Side-chain changes in a nanobody directed at a PepSY domain-containing protein

The target is a PepSY domain-containing protein, or possibly one domain of it: MKTLTALFTAATLAFAANAAFAKDVQPDEVVKLVNAKTIKSLDELKAAAVAKHPGATVTDSELEDEYGRYIYKVELRDAQNVEWDVDLDAKTGEVLKDARDN

The starting nanobody, numbered sequentially along its chain, is: QVQLVETGGGLVQAGGSLRLSCVASGGGGRIYIDGWFRQAPGKERDFVAGIDRSDGSTYYQDSVKGRFTISRDNAKNTVYLQMNSLKPEDTAVYYCKAKQYFAGGYYYKERVWGRGTLVTVSS

The two are predicted to dock like this:
Amino acid sequence: MKTLTALFTAATLAFAANAAFAKDVQPDEVVKLVNAKTIKSLDELKAAAVAKHPGATVTDSELEDEYGRYIYKVELRDAQNVEWDVDLDAKTGEVLKDARDN
Amino acid sequence: QVQLVETGGGLVQAGGSLRLSCVASGGGGRIYIDGWFRQAPGKERDFVAGIDRSDGSTYYQDSVKGRFTISRDNAKNTVYLQMNSLKPEDTAVYYCKAKQYFAGGYYYKERVWGRGTLVTVSS
Repeated sequence: MKTLTALFTAATLAFAANAAFAKDVQPDEVVKLVNAKTIKSLDELKAAAVAKHPGATVTDSELEDEYGRYIYKVELRDAQNVEWDVDLDAKTGEVLKDARDN
Repeated sequence: QVQLVETGGGLVQAGGSLRLSCVASGGGGRIYIDGWFRQAPGKERDFVAGIDRSDGSTYYQDSVKGRFTISRDNAKNTVYLQMNSLKPEDTAVYYCKAKQYFAGGYYYKERVWGRGTLVTVSS
């Protein structure tokens, strides 16, 4: 009889903040990007985020520039007071992340 | 280390008004105060109002729409919550929230909370 024992050592550092190595986009630049059609309108992107969690309230958002890729990050709070983070590709509207924020 | 300080809380009769202020002090990096939350006894902290950095949009919990107004004075780096037509169910500790940004165009965002200010609305 042979017993195989696998020891998994995972050094997991849990960080309380959602860190991103990206530059925040200033409000005047956001307007330029929307007007140039480089990204979708923020209202359209917010609506796409809310569609993932119908009835949730937008509580914050932020546009980030990840080396020329624009990521629109939306914070939502649903009727059960659960916070959701929805990240969208700001050019296409594709949902890249939809995660509960504990 | 950054600190957010709320002021303007107190005891007020139903139907009355209060104006809360939030000021950031200390710490490094860039601080953007972006919202108000409240915590009633025995409840979780709940969203009240927010102001979006990206486009200046304001957001409100449904129960406070039309009664509360969030505003920002950039010259003073101060965010306000004007609370009108107060009801006993508005009784809570009110907290402001900010985002803290670090490191020269690339950053680690951190959520920062204030100490809280008590609002008591008597019937």

All structures and binding outcomes described here come from computational prediction, not from measurement.

The first candidate combines Y107→L and R111→Q in CDR3 and gives a large predicted loss. In the starting design, Y107 hydrogen-bonds to target E62 and E64, and R111 forms salt bridges with target E75, E83 and D101. Leucine lacks the hydroxyl and glutamine the charge, so either change could explain why no reliable complex emerges. The starting design remains the incumbent.

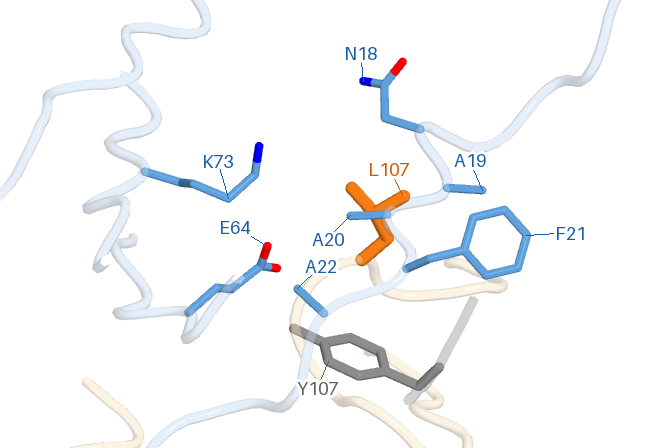
Y107→L near target F21, A22 and E64, with the old side chain gray, the new one orange and target residues blue. Here and below, any dashes link polar atoms that lie close in one sampled model; only those that persist from model to model count as bonds in the text.

Changing D52→N and D55→G in CDR2 is predicted to impair binding severely, and the binder's placement becomes uncertain. Asparagine should ease the repulsion between binder D52 and target D60. Glycine, however, gives up D55's salt bridge to target K46 and its packing against target L42, which may cost more.

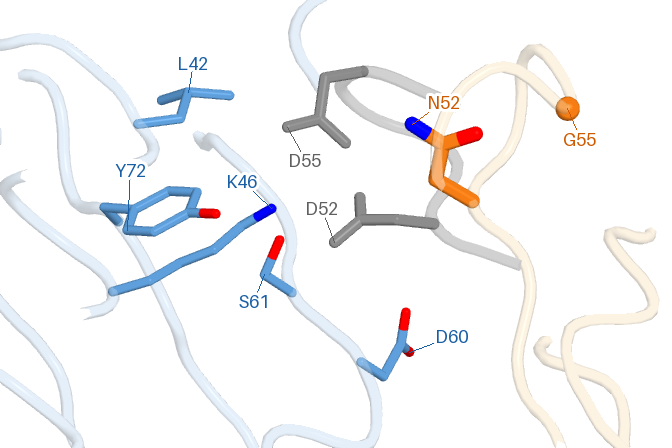
D52→N and D55→G with target L42, K46, D60 and S61.

With Y59→V in CDR2 and Y107→R in CDR3, predicted binding is reduced. Valine still touches target T59 but cannot keep the tyrosine's hydrogen bond to target K46. Arginine might seem suited to the glutamates that Y107 contacts, yet it finds no lasting partner. The binder shifts, and its S57 also loses hold of target K46.

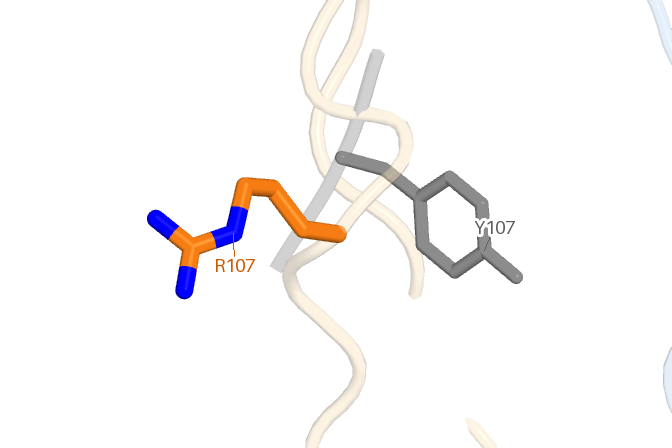
Y107→R, with no target residue near enough to draw.

S54→F in CDR2 is expected to make a much weaker binder. The serine hydrogen-bonds to the backbone of target L63, which phenylalanine's side chain cannot do. Losing that bond or accommodating the ring may be the difficulty, but there is no dependable pose to inspect.

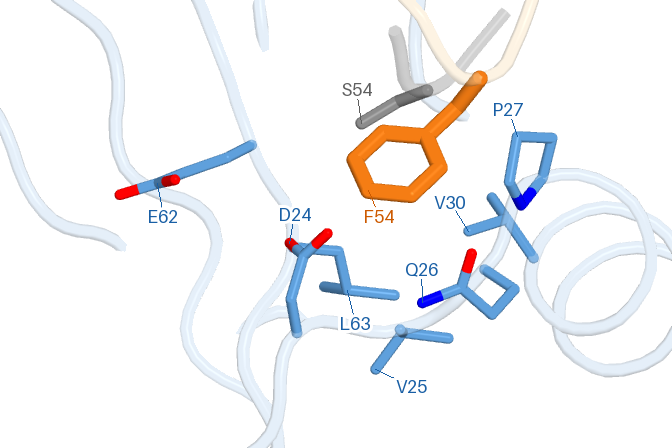
S54→F with target P27, V30, E62 and L63.

The candidate carrying D55→F in CDR2 and Y101→M in CDR3 underperforms badly in silico, with no well-defined complex. Binder D55 normally pairs with target K46, while Y101 rests on and hydrogen-bonds to target E62. Both replacements are nonpolar and plausibly leave these charges unsatisfied.

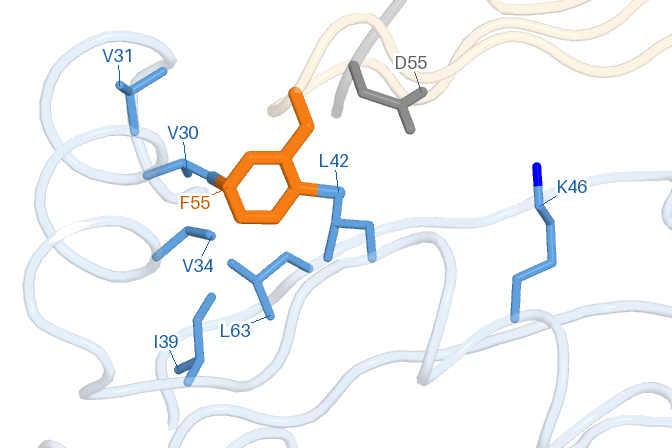
D55→F with target V30, L42, K46 and L63.

A large predicted loss follows K99→N and Y106→F in CDR3, and the docking is unresolved. Y106 only grazes the target, whereas K99 bridges the acidic target strand residues D60 and E62. The shorter, neutral asparagine is the likelier cause, although the pair does not isolate it.

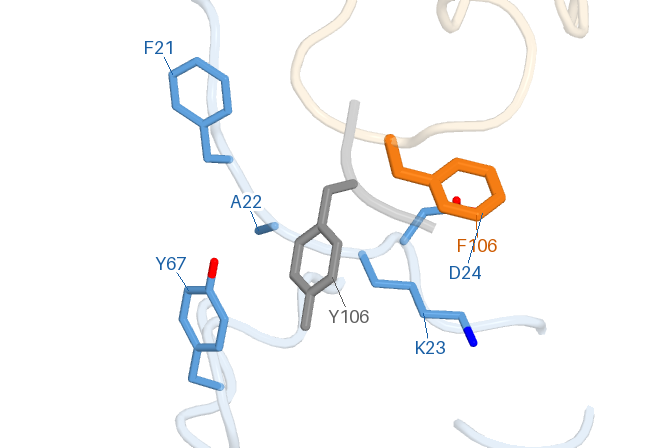
Y106→F with target F21, A22, K23, D24 and Y67.

G50→L in CDR2 with Y101→F in CDR3 is predicted to impair binding greatly and yields no trustworthy pose. The glycine lies just within reach of target T59, where leucine may not fit. Phenylalanine keeps the ring but lacks the hydroxyl that bonds to target E62.

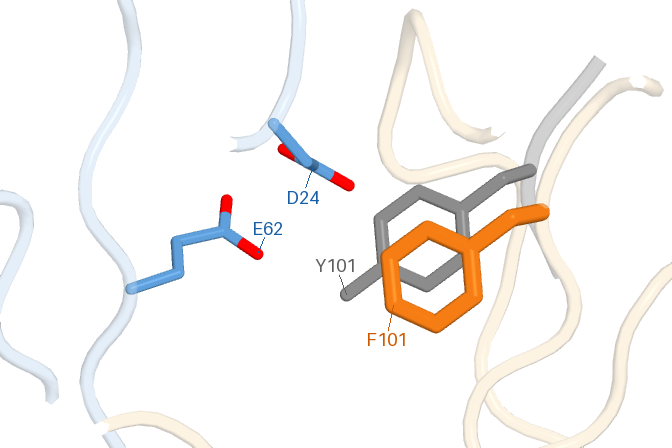
Y101→F with target D24 and E62.

I33→S in CDR1 gives a predicted gain and becomes the incumbent. Neither residue contacts the target consistently, so the effect is presumably indirect. Binder K97 gains a salt bridge to target D60, but S54 loses its bond to target L63, and R111 loses target D101 while approaching the like-charged target R77. These mixed shifts do not clearly explain the gain.

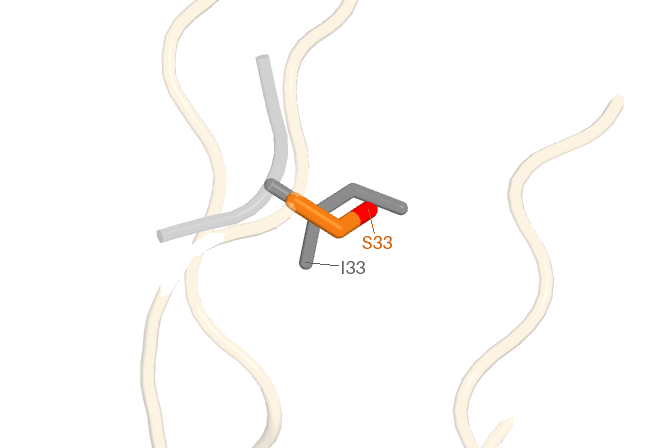
I33→S, with no target residue within drawing range.

Adding D34→N in CDR1 and S54→F in CDR2 is predicted to improve binding, and both are carried forward. Asparagine turns a repulsion from target D60 into a hydrogen bond. Where serine now makes only glancing contact, phenylalanine packs against target P27, V30, L42, E62, L63 and Y72, a largely hydrophobic patch. Its earlier poor showing suggests that it depends on the surroundings set by binder S33, N34 or both.

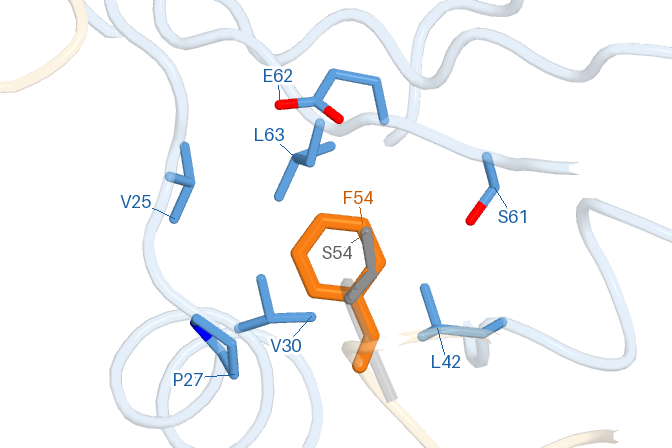
S54→F with target P27, V30, L42, E62 and L63.

Predicted binding is sharply reduced by Y101→F and Y108→T in CDR3. Phenylalanine stays against target D24 but loses both packing and hydrogen bonding with target E62. The short threonine keeps neither of the equivalent contacts that Y108 makes with target E64. Tyrosine's reach and hydroxyl appear to suit these glutamates.

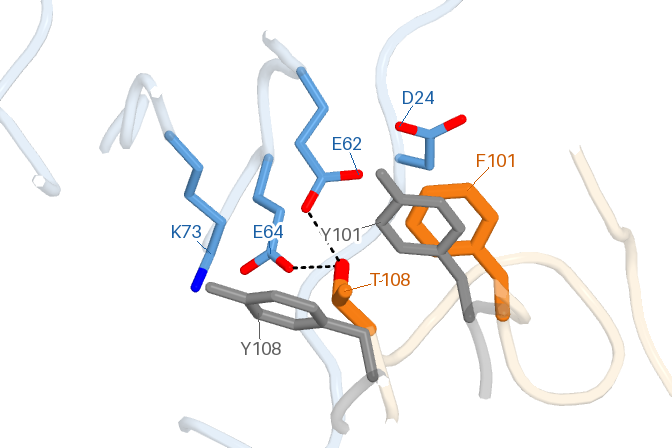
Y101→F and Y108→T with target D24, E62, E64 and K73.

Y101→N on its own produces a large predicted loss, leaving the binder without a settled position. Asparagine can donate hydrogen bonds, but is probably too short to lie across target D24 and bond to E62 as tyrosine does. Polarity alone seems insufficient here.

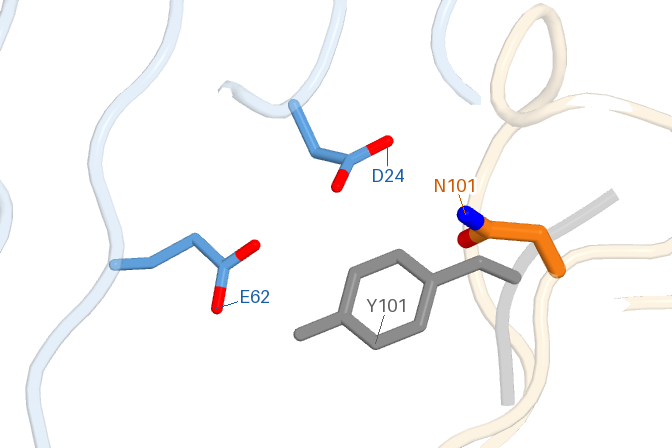
Y101→N with target D24 and E62.

The Q100→V candidate, changed in CDR3, is expected to be a far weaker binder. Neither side chain engages the target, yet binder F54 loses its packing on target Y72, and Y101 its packing on target E62. The branched valine may distort the loop, though the contacts hardly account for so large an effect.

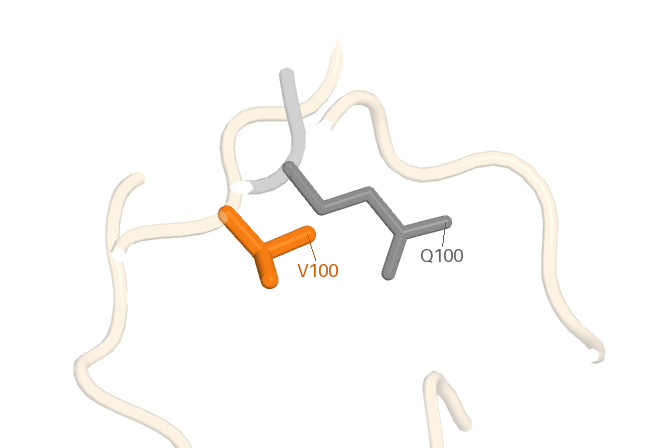
Q100→V, with no target residue close enough to show.

With G105→D in CDR3, predicted binding is essentially unchanged, and the incumbent stays. This position hydrogen-bonds to target D24 backbone to backbone. The bond needs no particular side chain and survives, which probably explains the tolerance.

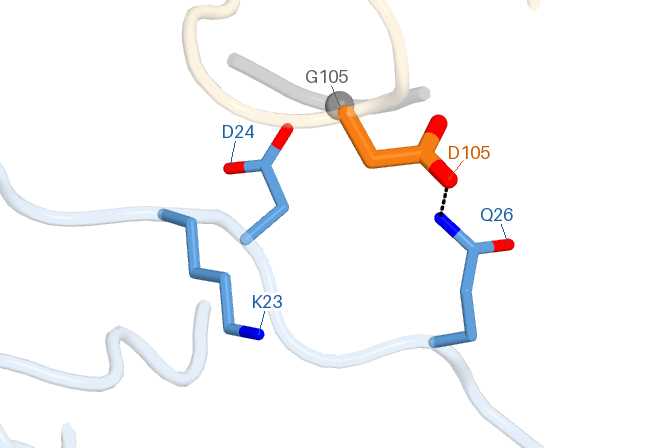
G105→D with target K23, D24 and Q26.

F54→L in CDR2 with E110→Y in CDR3 outperforms the incumbent in silico and replaces it. Leucine covers less of the hydrophobic patch but retains target L42, E62 and L63, and binder R53 recovers a hydrogen bond to target Q26. Tyrosine makes no persistent contact, but removes a negative charge close to target E75. Better fit, reduced repulsion or both could be responsible.

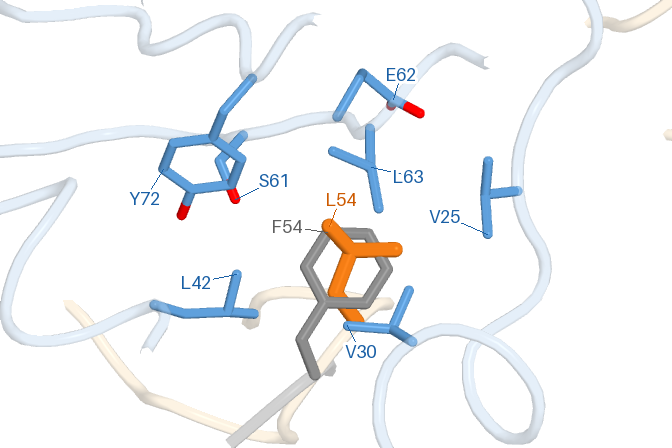
F54→L with target V30, L42, E62, L63 and Y72.

R53→N in CDR2 is predicted to impair binding heavily. The arginine forms a salt bridge with target D24, bonds to Q26 and leans on P27. Asparagine instead bonds to target D60, the binder shifts, and its R111 parts from target E83. The long cationic side chain appears to hold the orientation.

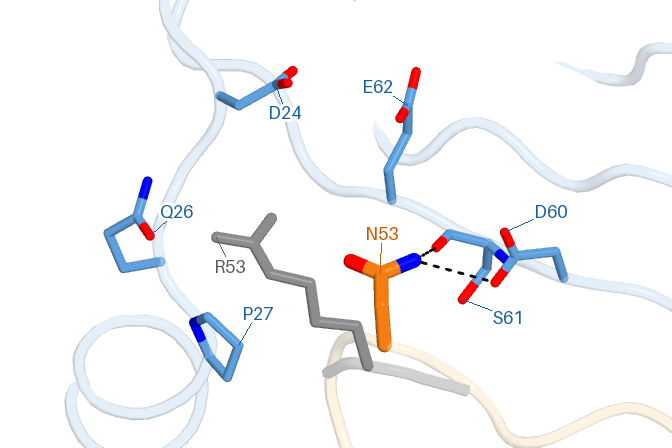
R53→N with target D24, Q26, P27 and D60.

S57→W in CDR2 and K99→H in CDR3 together bring a large predicted loss. Tryptophan only brushes target K46, to which serine hydrogen-bonds. Histidine, shorter than lysine and mostly neutral, trades the salt bridges to target D60 and E62 for a hydrogen bond to E75. The binder moves, and its K97 also loses target D60.

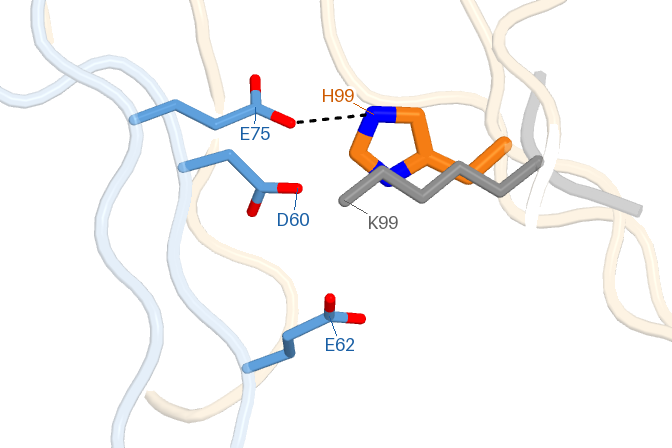
K99→H with target D60, E62 and E75.

The combination of L54→Y in CDR2 and Y101→D in CDR3 underperforms in silico. Tyrosine at 54 extends the packing to target P27 and V30 and bonds to the L63 backbone, although binder R53 loses target Q26. Aspartate at 101 abandons target D24 and E62, both of which should repel it, and this probably outweighs the added packing.

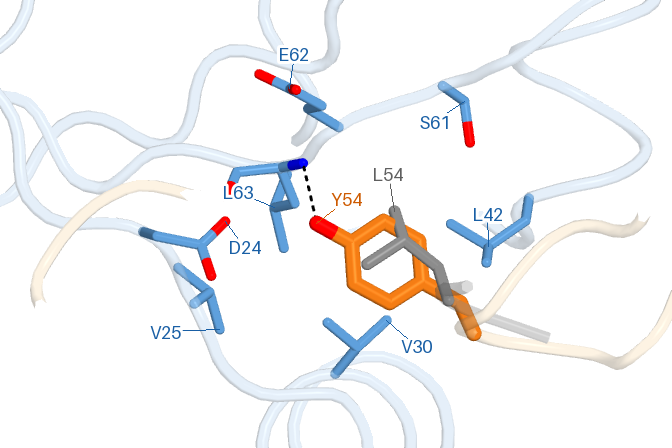
L54→Y with target V30, L42, E62 and L63.

For K99→N with K109→R in CDR3, predicted binding is greatly reduced and no convincing complex forms. Arginine keeps the charge that pairs K109 with target E64, whereas asparagine cannot keep the salt bridges to target D60 and E62. Suspicion again falls on position 99, though it is never changed alone.

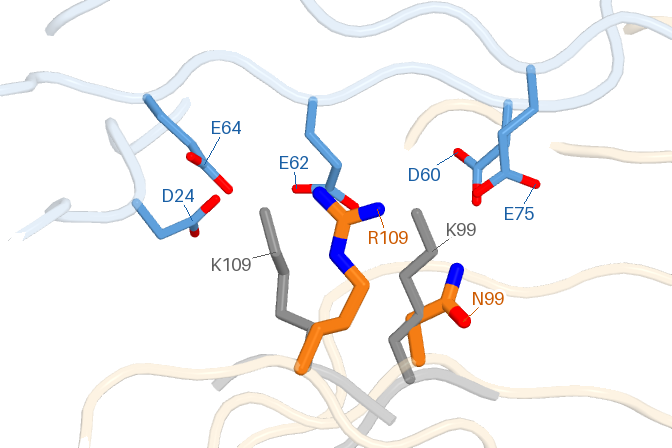
K99→N and K109→R with target D60, E62 and E64.

Y101→A and V112→Y in CDR3 are expected to give a much weaker binder. Position 112 stays clear of the target with either residue. Alanine loses the tyrosine's contacts with target D24 and E62, and binder K97 separates from target D60, pointing to position 101 as the likelier cause.

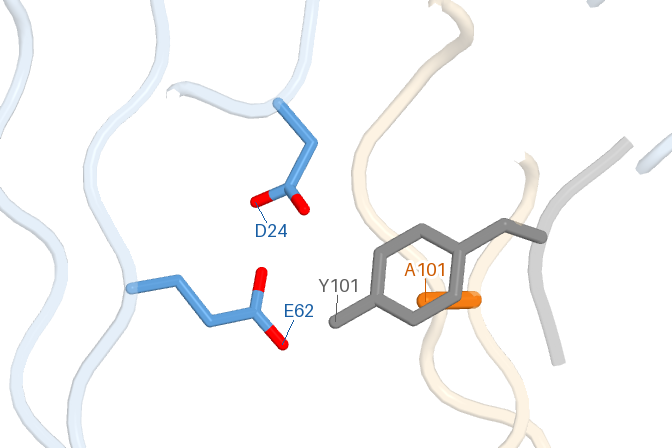
Y101→A with target D24 and E62.

The best design overall is the incumbent carrying I33→S, D34→N, S54→L (by way of phenylalanine) and E110→Y. It has a confidently modelled interface and a large predicted gain over the starting design: QVQLVETGGGLVQAGGSLRLSCVASGGGGRIYSNGWFRQAPGKERDFVAGIDRLDGSTYYQDSVKGRFTISRDNAKNTVYLQMNSLKPEDTAVYYCKAKQYFAGGYYYKYRVWGRGTLVTVSS

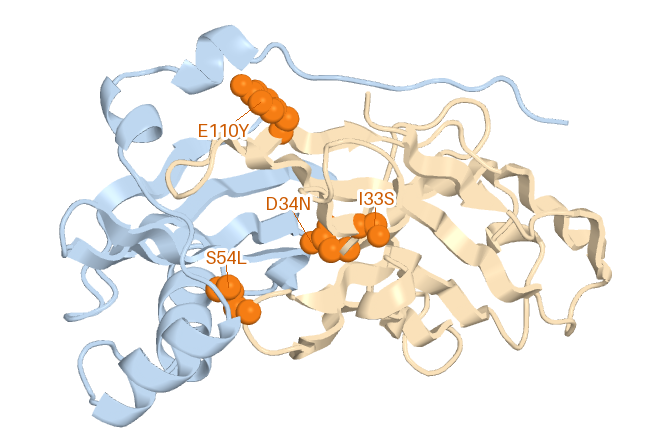
The final complex, with the target pale blue, the binder pale orange and side chains that differ from the start as orange spheres.

The predictions favor a binder that meets this target's acidic surface with long, positively charged side chains and hydrogen-bond donors. Binder K97 and K99 serve target D60, K99 and K109 serve E62 and E64, and R111 serves E75, E83 and D101. Binder R53 holds target D24 and Q26. Tyrosine is favored at binder position 101, where its ring covers target D24 and its hydroxyl reaches E62; every candidate replacing it fares worse. The evidence from single changes is clearest for R53 and Y101.

Target K46 calls for the opposite chemistry, supplied by the acidic binder D55 and the hydroxyls of S57 and Y59. The neighboring patch at target L42 and L63 suits a hydrophobic residue at binder position 54, with leucine in the best design, but this is favored only alongside S33 and N34.

The predictions argue against acidic binder residues facing target D60, E62 or E75, and against shortening or neutralizing the side chains that form salt bridges. Positions without direct contact also need care, since serine at binder position 33 is predicted to improve binding while valine at 100 is predicted to impair it severely.